Mutations in an antibody Fv modelled against ribosomal protein uS8

The starting design is an antibody Fv that sits, mainly through its VH loops, against bacterial uS8, a protein of the small ribosomal subunit. All structures and binding effects here are model predictions, and experiments could show otherwise.

Target sequence: MVTHSDPISDLLIRIKNAGNRSHSSTRIPHFNFGEDILKVLASEGWINGYETIGEKHPGKFLVVSLKYTISDSGDRIPLIQNLKRVSKPSRRVYLKRDEVKRVINGLGTGLISTSQGLLPDREAKKKGLGGEYVAVII

Starting design: VH: EVQLVESGGGLVQPGGSLRLSCAASGFSILMDEIHWVRQAPGKGLEWVASILDVIGLTSYADSVKGRFTISADTSKNTAYLQMNSLRAEDTAVYYCARDADSPLPLDYFAYWGQGTLVTVSS VL: DIQMTQSPSSLSASVGDRVTITCRASQSIGDDLAWYQQKPGKAPKLLIYSASTLQSGVPSRFSGSRSGTDFTLTISSLQPEDFATYYCQQHDYPPITFGQGTKVEIK

This is the structural model for those sequences.
């Protein structure tokens, strides 16, 4: 498949695929905004954490530790059920401060790029900040 | 297996209203964009509207803005198209459609319903 | 809006013929073009996306290509089941737009 460069979508897809295959971790080529995304995912409790490997590009990576729960039948279920890129290179999505709403009453997380950096929807709403709607996690 | 089933089409007078339904199965409409695409008899395809329900994001073609409203009820896994102030040029088969199973978010449609006919005539 | 102009509007061909259908975009859309097949009374069926990528389950006799803003759908050896109308669709920039269609008839 020939795809356009979209490192944010690539990061989201790698996390989703690794969770679906029950991997303990996945690696992503490092980029600054990618690290910002992972910080929010960790602070919101969606992943166990991340670490940076390598000191210099192109060998610098983010290694994401995925989080799972155990179903009633004993199956390992990824905590992240789904992720979706919202604002796409071909169609950007911006919200005004009064348009920011909680995802599924707080059971999900929206990632909003604001003047104060990348924030989860709960913090953006609390601070009265709008911005670019990057992705949604549930 | 992914399925989309439209219903609610019929005959309506100009200025009237009609609500179409798109019942989905095999996936949740919460996180996948649902689109409406219409085709006038003997004519080509025209995109009408889309929704990403999880964040309430909607988009409309200029030809239907202010007259049509797309919505979803995730508990019923069903999307809706409320069509008001209908005109003769709204006569078409209305399809609901979903993006392909792509690793990247692209706007092309691998899944289509069977369509429902809306006829706007006196 | 990005206008998609298909040619020809219709054609007739024999089983085994090589058939080409062209779609021109009114501005650059990169490779963000899909091709659909539609048979009478049925919904469209996705054949090709991203200009040249074959959808799963589609026969290999279908192929797509791009030269600038001109896109081509090729059927290398036309089969009886390929009687249909074919549409291109750009997926680069909102709103989504389709070509007007090309009807392929089998002699």
């Amino acid at each position: 498949m020939v795809t356009h460069s979209d490192p944010i979508s690539d990061l989201l897809i790698r996390i989703k695929n690794a969770g679906n295959r029950s991997h303990s971790s996945t690696r992503i080529p490092h980029f600054n905004f990618g690290e910002d995304i992972l910080k929010v995912l960790a602070s919101e409790g969606w992943i166990n954490g991340y670490e940076t490997i390598g000191e210099k590009h192109p060998g610098k990576f983010l290694v994401v530790s995925l989080k799972y729960t155990i179903s009633d039948s004993g199956d390992r279920i990824p905590l992240i059920q789904n992720l979706k890129r919202v604002s796409k290179p071909s169609r950007r999505v911006y919200l005004k401060r009064d348009e920011v709403k909680r995802v599924i009453n707080g059971l999900g997380t929206g990632l909003i790029s604001t003047s104060q950096g990348l924030l989860p929807d709960r913090e953006a709403k609390k601070k009265g900040l709008g911005g670019e709607y990057v992705a949604v996690i549930i | 297996e992914v399925q989309l089933v439209e219903s609610g089409g019929g005959l309506v007078q100009p200025g009237g209203s009609l609500r179409l339904s798109c019942a989905a199965s095999g996936f949740s409409i919460l996180m996948d964009e649902i689109h409406w695409v219409r085709q006038a008899p003997g004519k080509g395809l025209e995109w009408v509207a889309s929704i990403l329900d999880v964040i309430g994001l909607t988009s409309y073609a200029d030809s239907v803005k202010g007259r049509f409203t797309i919505s979803a009820d995730t508990s019923k896994n069903t999307a809706y198209l409320q069509m008001n102030s209908l005109r003769a040029e709204d006569t078409a088969v209305y399809y609901c459609a979903r993006d392909a199973d792509s690793p990247l978010p692209l706007d092309y449609f691998a899944y289509w319903g069977q369509g429902t006919l809306v006829t706007v005539s006196s | 809006d990005i206008q998609m102009t298909q040619s020809p509007s219709s054609l007739s061909a024999s089983v085994g013929d090589r058939v080409t259908i062209t779609c021109r975009a009114s501005q650059s859309i990169g490779d963000d073009l899909a091709w659909y097949q539609q048979k009478p009374g049925k919904a469209p069926k996705l054949l090709i996306y991203s200009a040249s990528t074959l959808q799963s389950g589609v026969p290999s006799r279908f192929s797509g290509s791009r030269s600038g803003t001109d896109f081509t759908l090729t059927i290398s050896s036309l089969q009886p089941e390929d009687f249909a109308t074919y549409y291109c669709q750009q997926h680069d920039y909102p709103p989504i737009t389709f070509g007007q269609g090309t009807k392929v008839e089998i002699k």

Numbering is sequential along each chain. Binder residues are marked VH or VL, and unmarked residues belong to the target.

VH M31 in CDR-H1 lies across target strand residues N82, L83, K84, V136 and I138. In CDR-H2, VH L52 meets K84, while VH V54, VH I55 and VH L57 cover a hydrophobic patch of V86, V93, I104, Y133 and V136. In CDR-H3, VH P103 touches helix residue I13, and VH P105 rests against R85 and K88. VH E33 forms salt bridges with K88 and R91, VH D107 pairs with K88, and VL P94 contacts R91.

The first candidate combines VH M31V/P103M with VL Y49T, replacing the methionine on the strands, the proline on I13 and a framework tyrosine that grazes M1. Predicted affinity roughly matches that of the starting design, which remains the baseline. VH M103 reaches L12, I13, K16 and L83 and forms a backbone hydrogen bond with R85. VH V31 bonds to K84 through its backbone but packs only against I138, and the VH D107 salt bridge is lost. Gains at the helix may offset losses elsewhere.

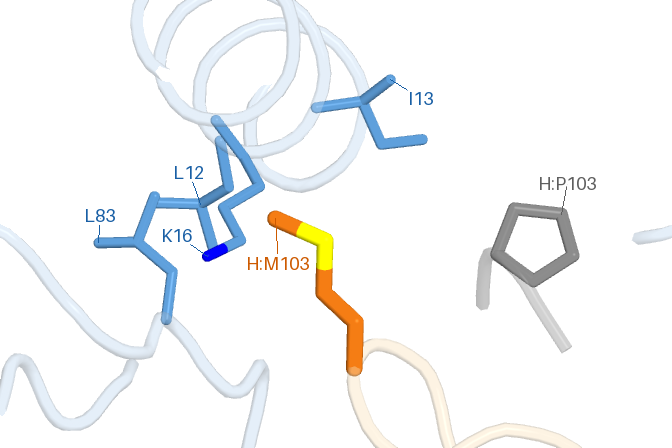
VH P103M near L12, I13, K16 and L83, with the old binder laid onto the new pose, the old side chain gray, the new one orange and target residues blue. Dashes in these pictures mark polar contacts in a single prediction; some don't hold up in repeat predictions, and the text doesn't count them.

VH D53P replaces a CDR-H2 aspartate that has no stable target contact. The binder is now predicted to bind more readily, and this candidate becomes the baseline. The proline makes no stable contact either, but the backbones of VH M31 and VH S102 gain hydrogen bonds to K84, and VH P103 reaches K16. Proline may act indirectly, by holding the loop in a favorable shape.

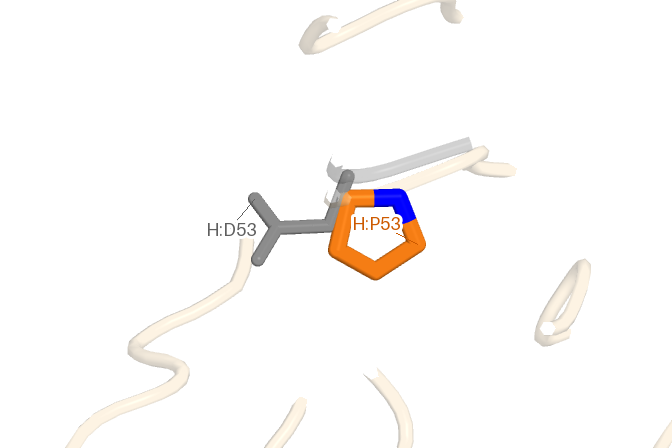
VH D53P, with no target residue close enough to draw.

In VH D32Q/L52F/P105R, the original aspartate skims K84, the leucine skims K84 and V86, and the proline lies against K84 and R85 with its backbone bonded to K88. The model expects binding to rise, and all three mutations are carried forward. VH F52 packs against K84 and V136, while VH Q32 stays peripheral. VH R105 keeps the K84 and K88 contacts and hydrogen-bonds to the backbone of R85 and V86, despite the nearby positive charge of K88. VH D101 gains a salt bridge with K84, VH S102 loses its bond there, and VH L104 shifts from R85 and K88 to I13. Both the aromatic packing and the arginine's bonds plausibly help, but this candidate cannot separate them.

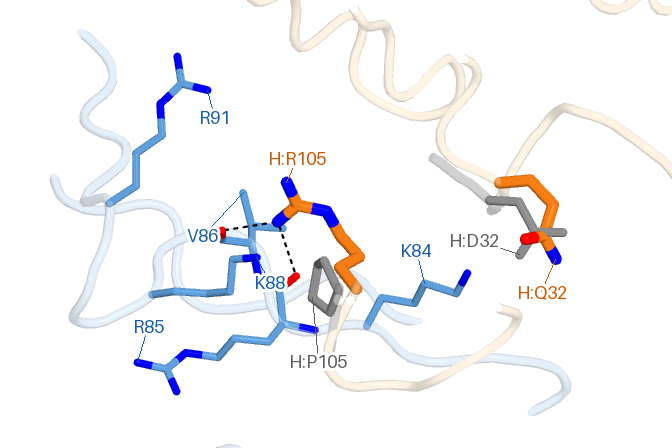
VH P105R and VH D32Q with K84, R85, V86, K88 and R91.

The binder is next changed by VH A110E, at a CDR-H3 position without lasting target contact. Predicted binding is enhanced, and the mutation joins the baseline. The glutamate also stays off the target, but the salt bridge from VH D107 to K88 reappears. Added negative charge may suit this basic surface or adjust the loop, though no direct contact explains the gain.

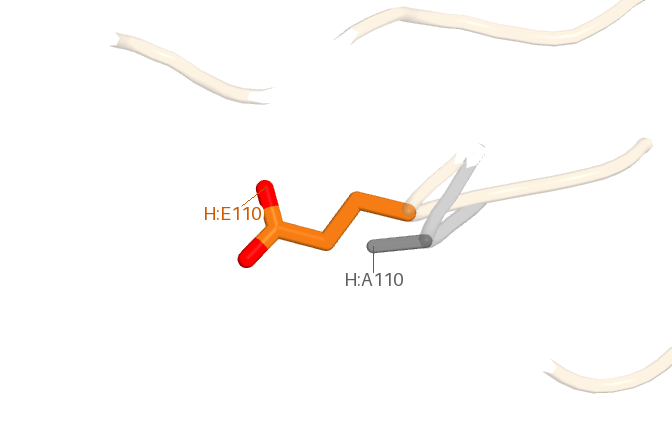
VH A110E, with no target residue near enough to show.

VH R105K replaces the arginine that lies against K84 and bonds to the backbone of R85 and V86. Computed affinity decreases sharply relative to the baseline, which is retained. The lysine rests on R85, V86 and K88 without those hydrogen bonds, and its charge sits near R91. K84 switches partners from VH D101 to VH D99 and loses its packing with VH M31. Positive charge alone appears insufficient, probably because lysine cannot reproduce the bonding geometry of a guanidinium group.

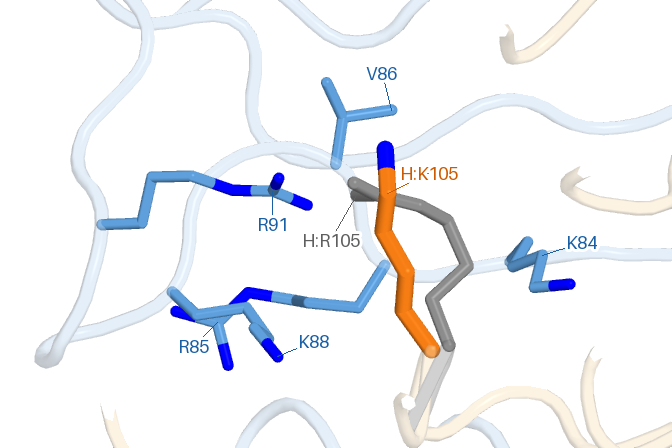
VH R105K with K84, R85, V86, K88 and R91.

VH R105D puts a short acid in place of the same backbone-binding arginine. The binder is predicted to bind far less readily, so the arginine stays. The aspartate only brushes R85, V86 and K88, and K84 again loses its VH D101 salt bridge and VH M31 packing. Even among basic residues, reach and hydrogen-bond donation seem to matter more here than opposite charge.

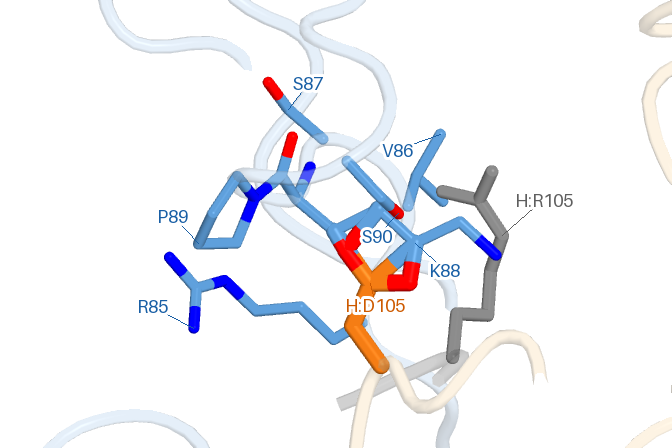
VH R105D beside the target stretch from R85 to S90, with the old binder laid onto the new pose.

VH S59A/P103R/D107E alters a serine hydrogen-bonded to R91, a proline against L12, I13 and K16, and the aspartate paired with K88. The model expects binding to fall steeply, and the candidate is dropped. It yields no reliable bound structure, so new contacts cannot be assigned. An arginine near K16 and K84 could be repelled, but any of the mutations may be responsible.

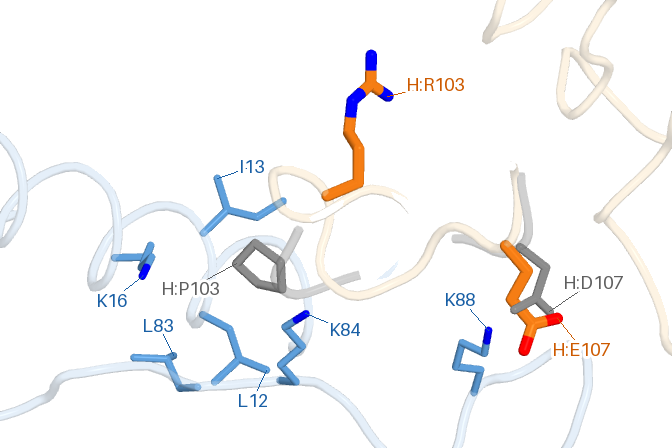
VH P103R and VH D107E laid onto the earlier design's pose, near L12, I13, K16, L83, K84 and K88.

VH L30I changes a CDR-H1 leucine in light contact with I104 and I138. There is little net effect on predicted binding, and the baseline stands. The isoleucine settles against I104 while VH I55 loses contact with V136, which suggests an even trade in hydrophobic packing.

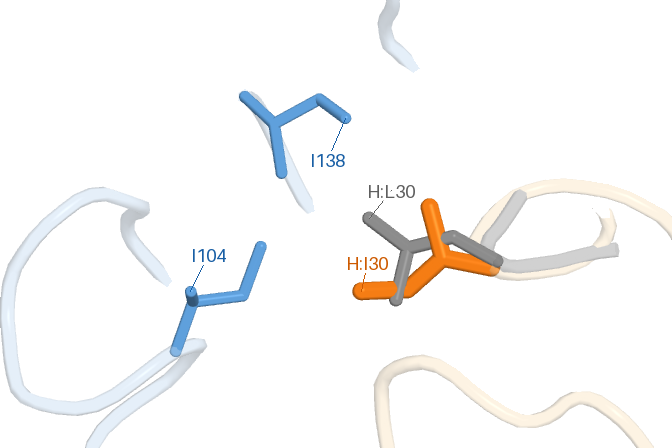
VH L30I with I104 and I138.

VH A100Y enlarges a CDR-H3 alanine that just reaches K84. Modelled affinity is about level with the baseline, and the mutation is not kept. The tyrosine finds no stable target contact, so its bulk appears tolerated but unused.

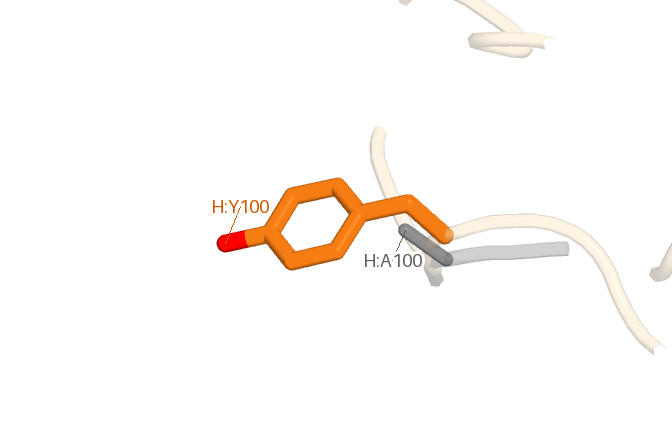
VH A100Y, with no target residue within drawing range.

VH P103I/R105Y/D107E replaces the proline on the helix, the arginine bonded to R85 and V86, and the aspartate paired with K88. The binder is expected to bind much less readily, leaving the baseline in place. VH I103 preserves the proline's contacts, and VH E107 pairs with R91 instead of K88. VH Y105 lies against K84, V86 and R91 but lacks the arginine's bonds to the target backbone, and K84 loses its links to VH M31 and VH D101. The resemblance to the single mutations of VH R105 suggests that removing the arginine contributes.

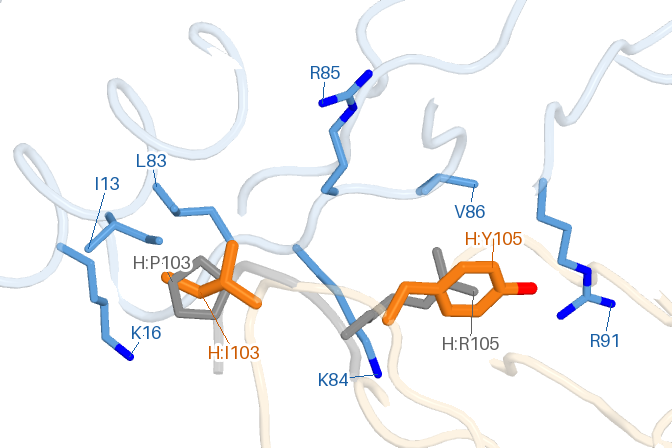
VH P103I and VH R105Y with I13, K16, L83, K84, R85, V86 and R91.

VH S59G removes the serine side chain that hydrogen-bonds to R91. The model expects binding to hold, and the baseline is unchanged. Glycine makes only glancing contact with R91, so this hydrogen bond appears to contribute little.

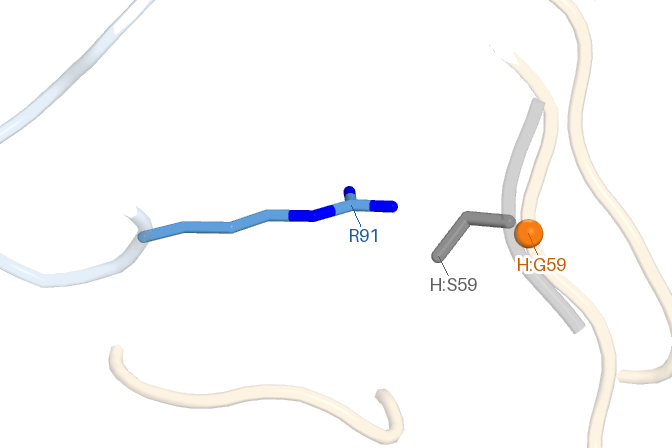
VH S59G with R91.

VH D101S replaces the aspartate that forms a salt bridge with K84. A large impairment of predicted binding follows, and the aspartate is retained. The serine scarcely reaches K84, and neither a new backbone bond from VH S102 to K84 nor packing of VH R105 against V86 compensates. Because the mutation stands alone, it points to this charge pair as a major support of the interface.

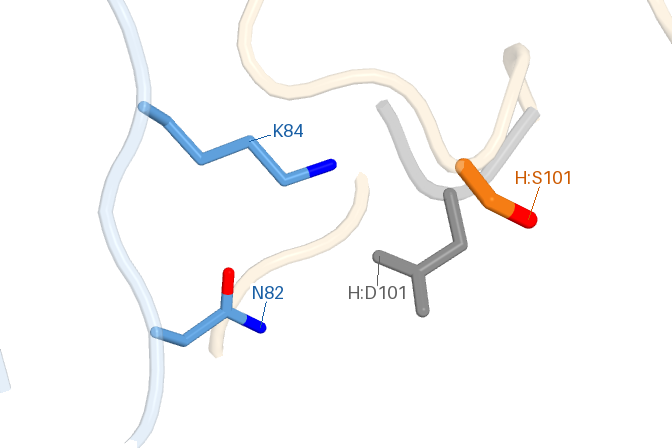
VH D101S with N82 and K84.

VH D101S/R105G/D107L removes the acids paired with K84 and K88, along with the arginine bonded to R85 and V86. Predicted affinity drops far below the baseline, and the candidate is discarded. VH S101 has no stable contact, VH G105 keeps only its backbone bond to K88, and VH L107 leans on R91. VH D99 pairs with K84, apparently an inadequate substitute. The loss agrees with the single mutations of VH D101 and VH R105, while the leucine's share is unknown.

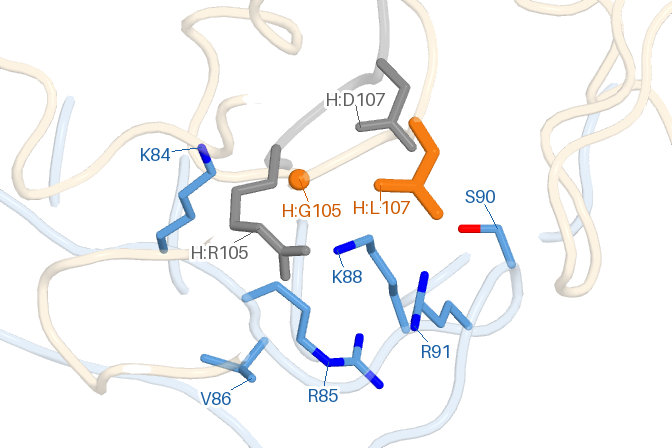
VH R105G and VH D107L with K84, R85, V86, K88, S90 and R91.

VH M31I/A100Q/P103T changes the methionine spanning the strands, the alanine grazing K84 and the proline on the helix. The binder is predicted to bind less readily, and the baseline is kept. VH I31 retains N82 and I138 but loses L83, K84 and V136. VH T103 loses K16, and VH Q100 makes no lasting contact. Reduced packing by the β-branched side chains is a plausible cause, though no mutation is isolated.

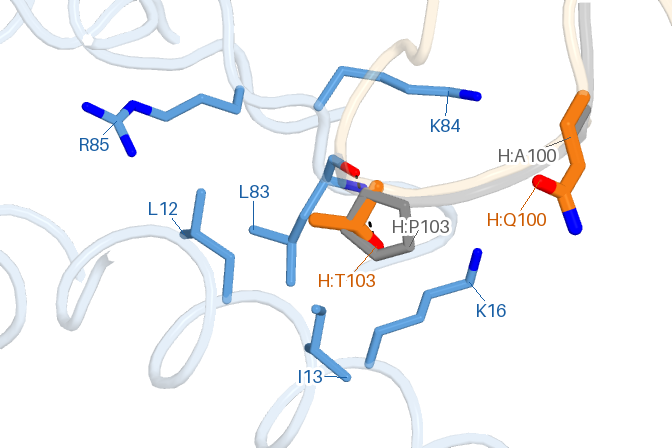
VH P103T and VH A100Q with L12, I13, K16, L83, K84 and R85.

The best design overall carries VH D32Q/L52F/D53P/P105R/A110E with VL unchanged. It is predicted to bind far better than the starting design, and its interface is modelled with confidence.

Final design: VH: EVQLVESGGGLVQPGGSLRLSCAASGFSILMQEIHWVRQAPGKGLEWVASIFPVIGLTSYADSVKGRFTISADTSKNTAYLQMNSLRAEDTAVYYCARDADSPLRLDYFEYWGQGTLVTVSS VL: DIQMTQSPSSLSASVGDRVTITCRASQSIGDDLAWYQQKPGKAPKLLIYSASTLQSGVPSRFSGSRSGTDFTLTISSLQPEDFATYYCQQHDYPPITFGQGTKVEIK

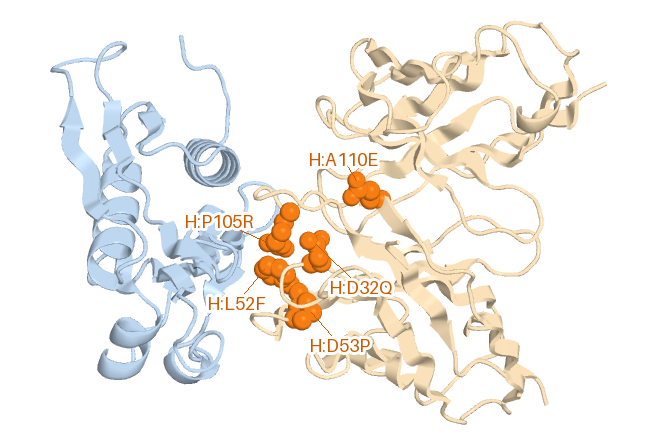
The final complex, with the target pale blue, the binder pale orange and side chains that differ from the start as orange spheres.

Against this basic, partly hydrophobic site, the predictions most clearly favor an aspartate at VH 101 to pair with K84 and an arginine at VH 105 to bond to the backbone of R85 and V86. The favored interface surrounds them with nonpolar packing: VH M31 and VH F52 on the strands, VH V54, VH I55 and VH L57 on the hydrophobic patch, and VH P103 and VH L104 on the helix. VH D107 pairs with K88, while VL D92, VL Y93 and VL P94 meet the loop at S90 and R91, although the separate worth of these supporting contacts is untested. Away from direct contact, the predictions favor proline at VH 53 and glutamate at VH 110, and they are largely indifferent to the single mutations tried at VH 30, VH 59 and VH 100. They argue against removing the charge of VH D101, against replacing VH R105 even with lysine and, more tentatively, against shortening VH M31.